# Minibinder design against an Acetobacteraceae alpha/beta fold hydrolase

The target is an alpha/beta fold hydrolase from Acetobacteraceae, possibly a single domain of the protein.

Target sequence: MTLRFDPPAGTPHLPRLILLHGAACGPWIWGEGFAQRLAAAGHPCVAVTLHAATLSERVAAVRAVLEEGPALLVGHSLGALIAQRLLDDARVRGAALLAPVPPEGLWWSNAHLAASDPALWGEVARLTGSGEPSLALARGLFGPGMDQATAMIHAGRLRDESPAALMEAQMPQPVTPGWVHGRPVLVLGAEHDRLIPRDAMERCAGWHGVAARILPGTGHLLMLDAGWEAAADRISAWAPTG

Starting binder: NEELKKEAEEVYDKITELYEDMMKELKEIAKSSGNSTKEEAKALKIYAEKFEKLLKEWSKLLKEIRE

Predicted complex (target, then binder):
Amino acid sequence: MTLRFDPPAGTPHLPRLILLHGAACGPWIWGEGFAQRLAAAGHPCVAVTLHAATLSERVAAVRAVLEEGPALLVGHSLGALIAQRLLDDARVRGAALLAPVPPEGLWWSNAHLAASDPALWGEVARLTGSGEPSLALARGLFGPGMDQATAMIHAGRLRDESPAALMEAQMPQPVTPGWVHGRPVLVLGAEHDRLIPRDAMERCAGWHGVAARILPGTGHLLMLDAGWEAAADRISAWAPTG
Amino acid sequence: NEELKKEAEEVYDKITELYEDMMKELKEIAKSSGNSTKEEAKALKIYAEKFEKLLKEWSKLLKEIRE
Repeated sequence: MTLRFDPPAGTPHLPRLILLHGAACGPWIWGEGFAQRLAAAGHPCVAVTLHAATLSERVAAVRAVLEEGPALLVGHSLGALIAQRLLDDARVRGAALLAPVPPEGLWWSNAHLAASDPALWGEVARLTGSGEPSLALARGLFGPGMDQATAMIHAGRLRDESPAALMEAQMPQPVTPGWVHGRPVLVLGAEHDRLIPRDAMERCAGWHGVAARILPGTGHLLMLDAGWEAAADRISAWAPTG
Repeated sequence: NEELKKEAEEVYDKITELYEDMMKELKEIAKSSGNSTKEEAKALKIYAEKFEKLLKEWSKLLKEIRE
């Protein structure tokens, strides 16, 4: 299923955005105001469903949407890794990477999390076990300013993730740096991201020749967190207009 | 700056090879079936130290390219 968000009449004509959700999520993650704000700025938005078993199949699904014409990609977490794998596609005009899985994958980051915060690791691992969301998981996904009841509602929308996709997210990926084909890249991290460490964020940004921009007060789910407007506005300000 | 970009790509290739080596070793440990939990933990510690070293080197190169 694809969700579409069109600019109001009279707004500037800006490049189309394809919105790529992360693991255990769906296109709904963009529809709580985030995509609407990008559309209000003039960007037609297409939020795609990425539930195929493998990462390569998800990359292919985005290529199918690119057949409709060129776009900027906006990827979150695993969706940002998918966006990175598409930077060599001529129809991709650039990518905004939100809390990205880095090019080297998450093995090192997850090993570090398992050692340093086993309780949170246990909650994240339950996403593959079809468990109900817990307060610990909801707190681990958001920053301190997020309303707890709202966090639980969002966490309750998470679904089981493909084991194959999670395994692929652990490993290094064939990511062409954005500068190789002149694709602008924005990397937005979250100050309270407990899943993607700051150093992984910085390596991802560095691979693409840019600096990571860390949003204060936010957690991993940037587009849903308190203050989500800042992330949307940074994408609009960064986006190439030509 | 092109020399630094080539070096960064070479370190990335080493990270990839290290991951593949680790997965091979973990599979071999799982096949042995003996005290595999303890052997897995020892291997993971060794690979974690090697990964940390490569990731630090890679991070340094990536920062130098930006500058």

All structures and binding changes described here are computed predictions, not measurements.

Mutant 1. The replacement is Trp58His, in the binder's second helix, where the tryptophan lies against the target's Glu104, Arg203 and Trp207. The predicted effect is strongly negative, and the starting design remains the running best. The mutant cannot be placed reliably on the target. Histidine is smaller and more polar than tryptophan, and this particular sequence may depend on the surface that the larger ring covers.

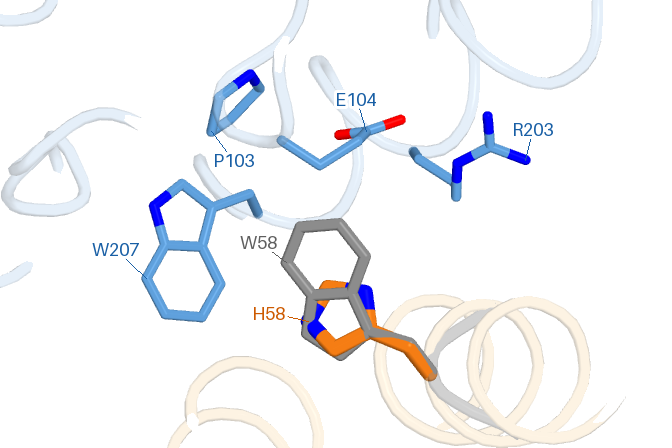
Trp58His beside target Pro103, Glu104, Arg203 and Trp207, with the old side chain in gray, the new one in orange and target residues in blue. Only one of the repeated predictions is pictured each time, with dashes for its possible hydrogen bonds; the text follows the consensus of the predictions, so the two can differ.

Mutant 2. Leu44Ile, Glu52Leu, Leu62Ile and Arg66Ser are made together along the second helix. On the target, the old residues touch Trp107 (from Leu44), Trp108 (from Glu52), Arg203, Gly206 and Trp207 (from Leu62), and Ala211 (from Arg66). The set has a large negative predicted effect and is dropped. No dependable binding arrangement emerges. Isoleucine branches closer to the backbone than leucine, and serine has little of arginine's reach, but the loss cannot be assigned to any one replacement.

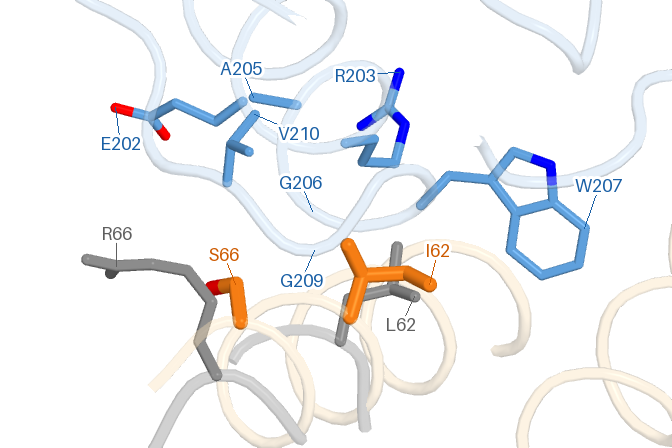
Leu62Ile and Arg66Ser, with target residues including Arg203, Gly206, Trp207 and Val210.

Mutant 3. Ala48Leu enlarges a second-helix residue that rests on the target's Trp108. Here the predicted effect is negative, so alanine stays. The leucine contacts Trp107 instead of Trp108. A small side chain probably lets the helix sit close to this tryptophan pair, and extra bulk may disturb that fit even though it is hydrophobic.

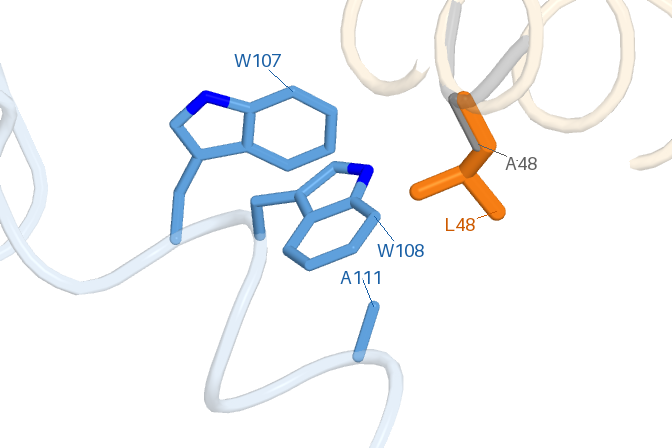
Ala48Leu near target Trp107, Trp108 and Ala111.

Mutant 4. This mutant combines Tyr12Phe in the first helix with Tyr47Phe, Ser59Asn and Arg66Trp in the second. Tyr12 packs against the target's Pro103 and Glu104 and hydrogen-bonds to the backbone of Pro103 and Gln173. Tyr47 only grazes Trp107, Ser59 only grazes Arg203, and Arg66 rests on Ala211. The predicted effect is heavily negative, and none of the replacements is kept. The position of the binder becomes uncertain, which leaves no contacts to show which change is responsible.

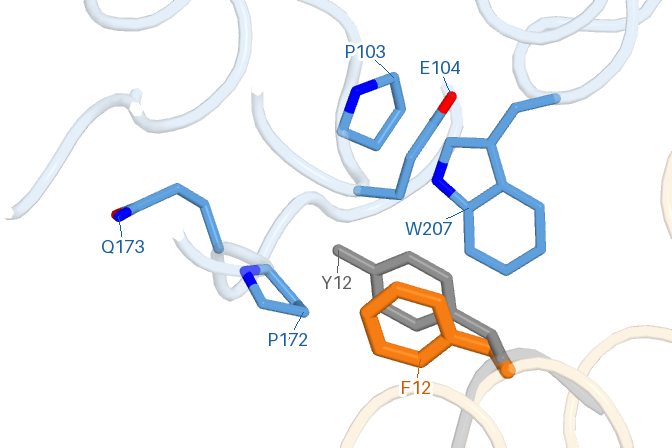
Tyr12Phe among target Pro103, Glu104, Pro172, Gln173 and Trp207.

Mutant 5. Leu62Asn alters the binder residue that lies across Arg203, Gly206 and Trp207 on a target helix. A large negative effect is predicted, and the running best is unchanged. There is no credible model of the complex. Glycine leaves a shallow hollow beside the tryptophan, which leucine's nonpolar tip probably fills. Asparagine has a similar outline, but its amide is costly to bury without hydrogen-bond partners.

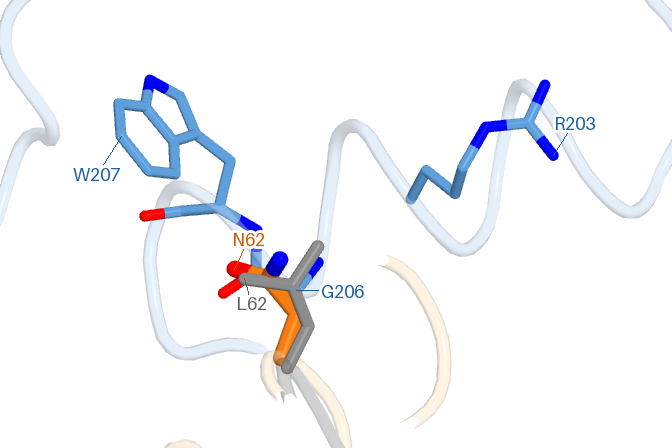
Leu62Asn facing target Arg203, Gly206 and Trp207.

Mutant 6. Tyr12Phe is made alone, removing the hydroxyl from the binder ring that touches the target's Pro103 and Glu104 and hydrogen-bonds to the Pro103 and Gln173 backbone. The predicted effect is positive, and this becomes the running best. Phe12 loses the hydrogen bonds, keeps the packing on Pro103 and Glu104, and also packs against Pro172, Gln173 and Trp207. The site seems to favor a nonpolar ring settled among prolines and tryptophan over a polar anchor. This replacement alone therefore does not account for the result of mutant 4.

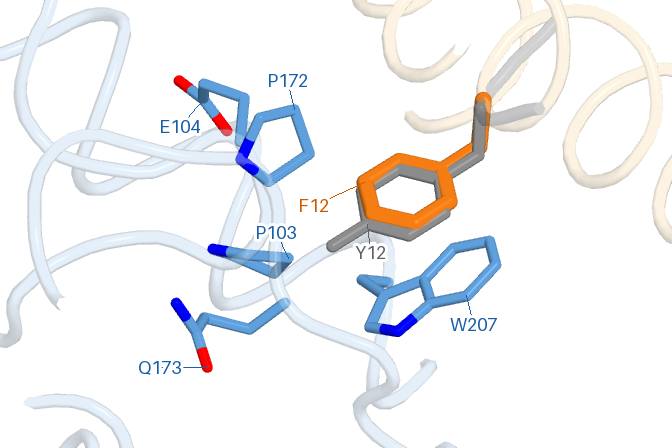
Tyr12Phe with target Pro103, Glu104, Pro172, Gln173 and Trp207.

Mutant 7. On the Phe12 design, Leu62Ser shortens the binder side chain that covers the target's Arg203, Gly206 and Trp207. Its predicted effect is strongly negative, so leucine is retained. The binder finds no trustworthy placement. Serine is both small and polar, and presumably leaves the hollow over Gly206 unfilled.

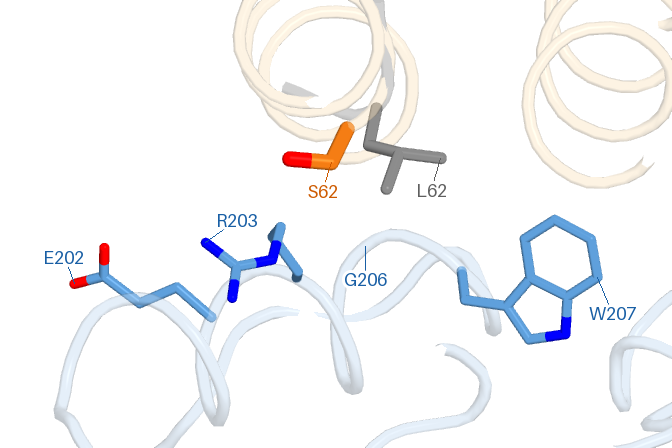
Leu62Ser near target Glu202, Arg203, Gly206 and Trp207.

Mutant 8. Leu62Val puts a smaller hydrophobic residue in place of the same leucine, opposite the target's Arg203, Gly206 and Trp207. The predicted effect is again large and negative, and the mutant is discarded. Its bound position is unresolved. Valine is shorter, branches next to the backbone and is less favorable in a helix. Together with the asparagine and serine results, this suggests that the site needs leucine's reach and shape as well as its nonpolar character.

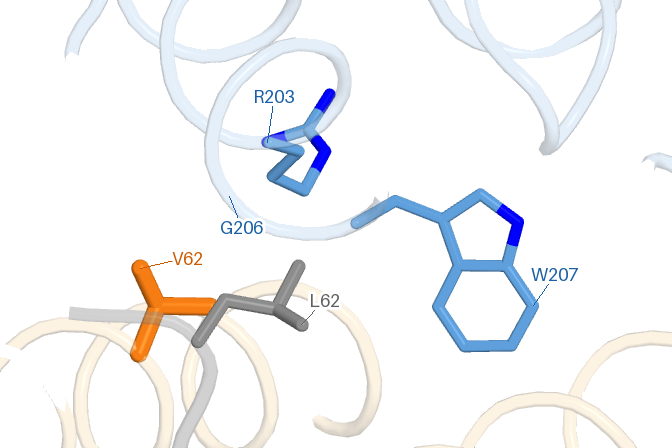
Leu62Val opposite target Arg203, Gly206 and Trp207.

Mutant 9. Trp58His is now made in the Phe12 design, where the binder's tryptophan touches the target's Pro103, Glu104, Arg203 and Trp207. This time the predicted effect is positive, and His58 joins the running best. The histidine keeps only the Arg203 and Trp207 contacts. Next to it, the binder's Ser59 gains a hydrogen bond to Arg203, while its Glu9 stops packing against Trp207.

The only difference from mutant 1 is at binder position 12. Phe12 and Trp58 reach much the same patch of target, so phenylalanine may make the large ring unnecessary, or may fit better beside a smaller neighbor.

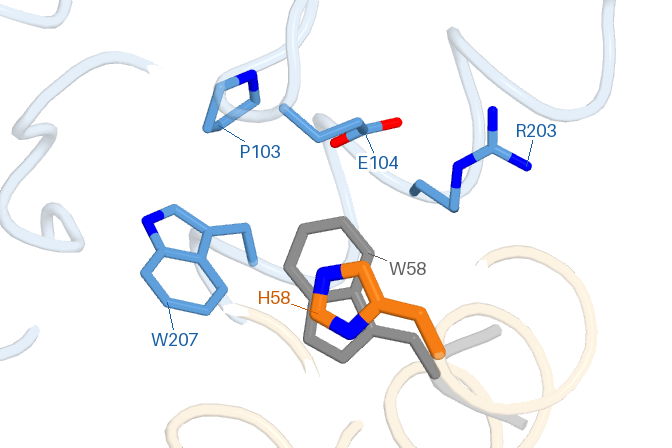
Trp58His with target Pro103, Glu104, Arg203 and Trp207.

Mutant 10. Phe51Met replaces a second-helix ring that packs against the target's Trp107 and Trp108. The predicted effect comes out negative, and phenylalanine stays. Methionine touches the same tryptophans, so the contacts alone do not explain the loss. A flat, rigid ring plausibly fits these aromatic side chains better than a flexible chain does.

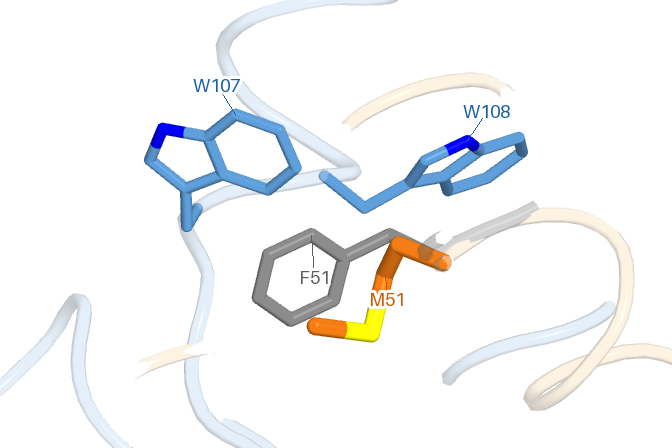
Phe51Met against target Trp107 and Trp108.

Mutant 11. Ile65Leu changes a residue near the end of the binder's second helix that has no consistent contact with the target. The predicted effect is sharply negative, and the running best keeps isoleucine. Leu65 only brushes the target's Trp179, but contacts shift elsewhere. The binder's Tyr19 picks up Gln170, Phe51 picks up Glu104 and Arg66 picks up Trp179, while Lys5 loses Trp179 and Phe12 loses Pro103 and Glu104. The binder appears to reseat, and the disturbed packing of Phe12 may be the main cost.

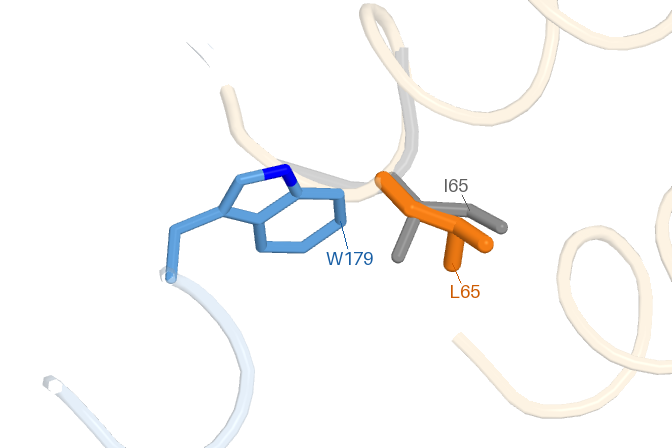
Ile65Leu near target Trp179.

Mutant 12. Ala8Ile and Glu9Phe in the first helix are combined with Thr37Ala and Ile65Leu in the second. Ala8 and Glu9 make only glancing contact with the target's Trp207, and neither Thr37 nor Ile65 touches the target consistently. Together they have a positive predicted effect, and all are carried forward. Ile8 packs against Trp207, Phe9 against Pro177, Trp179 and Trp207, and Leu65 against Trp179. Ala37 still makes no regular contact, and the binder's His58 loses its packing on Arg203.

The likely gain is a hydrophobic cluster around Trp179 and Trp207, although no single replacement can be credited. Leu65, unfavorable alone in mutant 11, is accommodated in this company.

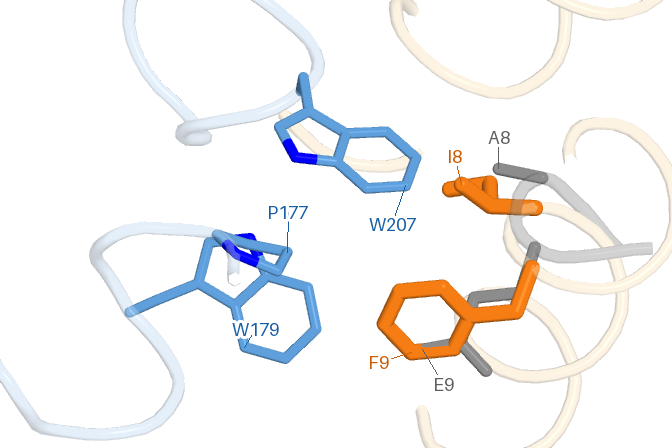
Glu9Phe and Ala8Ile beside target Pro177, Trp179 and Trp207.

Mutant 13. Arg66Tyr changes the binder's next-to-last residue, which now rests on the target's Val210 and Ala211. The predicted effect is essentially neutral, so the running best keeps arginine. Tyrosine holds those contacts and adds Gly206 and Gly209, and the binder's Leu65 also reaches Gly209. These additions lie at the edge of the interface, where they may bury too little to matter.

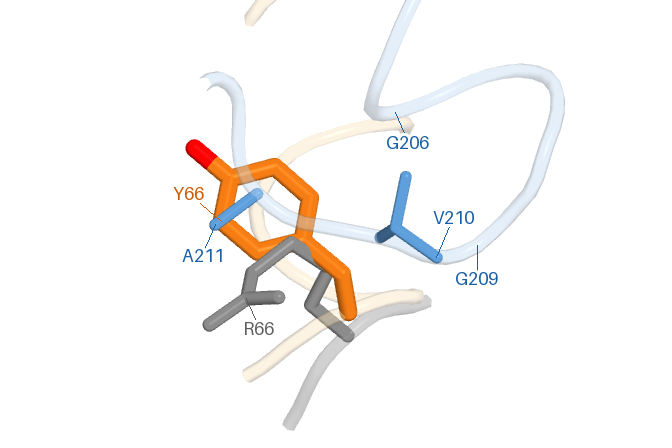
Arg66Tyr alongside target Gly206, Gly209, Val210 and Ala211.

Mutant 14. Phe9Glu, Phe12Leu, Leu55Met and Leu65Val are introduced together. On the target, Phe9 touches Pro177, Trp179 and Trp207, and Phe12 touches Pro103, Glu104, Pro172 and Trp207. Leu55 lies against Glu104, Trp108 and Arg203, and Leu65 against Trp179. The predicted effect is large and negative, and the set is rejected. The complex can no longer be modelled with confidence. Losing both rings, adding a charge and shortening residue 65 probably weakens the hydrophobic cluster, but the individual contributions cannot be separated.

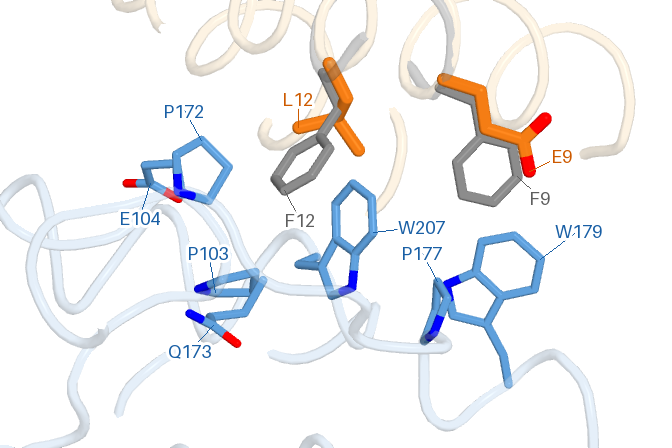
Phe12Leu and Phe9Glu, with target residues including Pro103, Glu104, Pro172, Pro177, Trp179 and Trp207.

Mutant 15. Glu52Met removes the charge from a second-helix residue that leans on the target's Trp108. The predicted effect is negligible, and glutamate stays. Methionine makes the same contact, which suggests that the side chain's carbon stem matters more here than its tip.

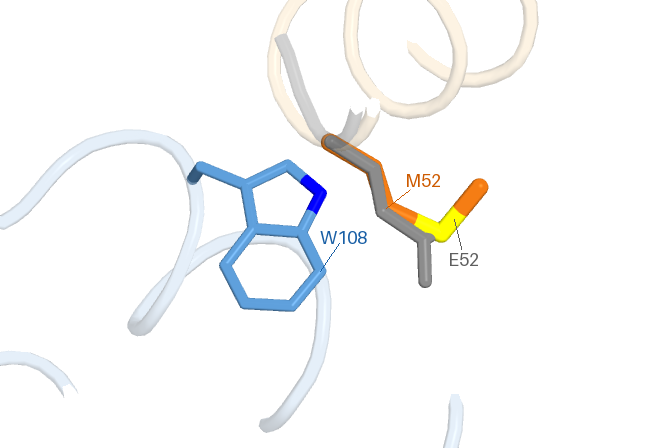
Glu52Met next to target Trp108.

The best design overall is mutant 12, which carries Ala8Ile, Glu9Phe, Tyr12Phe, Thr37Ala, Trp58His and Ile65Leu. Relative to the start, the predicted effect on binding is strongly positive, and the interface is modelled with confidence.

Final binder: NEELKKEIFEVFDKITELYEDMMKELKEIAKSSGNSAKEEAKALKIYAEKFEKLLKEHSKLLKELRE

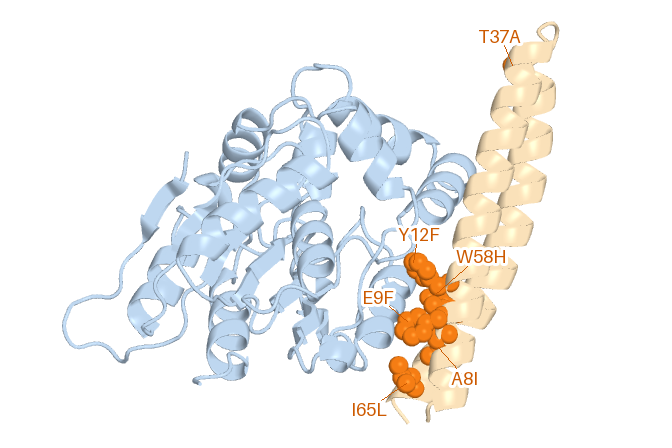
The final complex, with the target in pale blue, the binder in pale orange and side chains that differ from the start as orange spheres.

The predictions favor a binder that covers the target's tryptophans and nearby prolines with well-fitted nonpolar side chains. At the center, they prefer phenylalanine to tyrosine at binder position 12, despite the lost hydrogen bonds, and histidine at 58 once Phe12 is present. Leucine at 62 is the clearest requirement, over the target's Gly206 and Trp207. Around Trp179 and Trp207, the binder's Ile8, Phe9 and Leu65 are favored as part of a combined change.

At the target's Trp107 and Trp108, the predictions favor an aromatic ring at binder position 51 and a small residue at 48, whose backbone hydrogen-bonds to Trp108 in the final model. The binder's Tyr19 and Leu55 also sit in the interface, though neither is varied alone. Positions 52 and 66 accept methionine and tyrosine, respectively, without predicted gain. The changes to avoid are polar or shorter residues at 62, added bulk at 48, loss of the ring at 51, and His58 or Leu65 without the replacements that accompany them in the final design.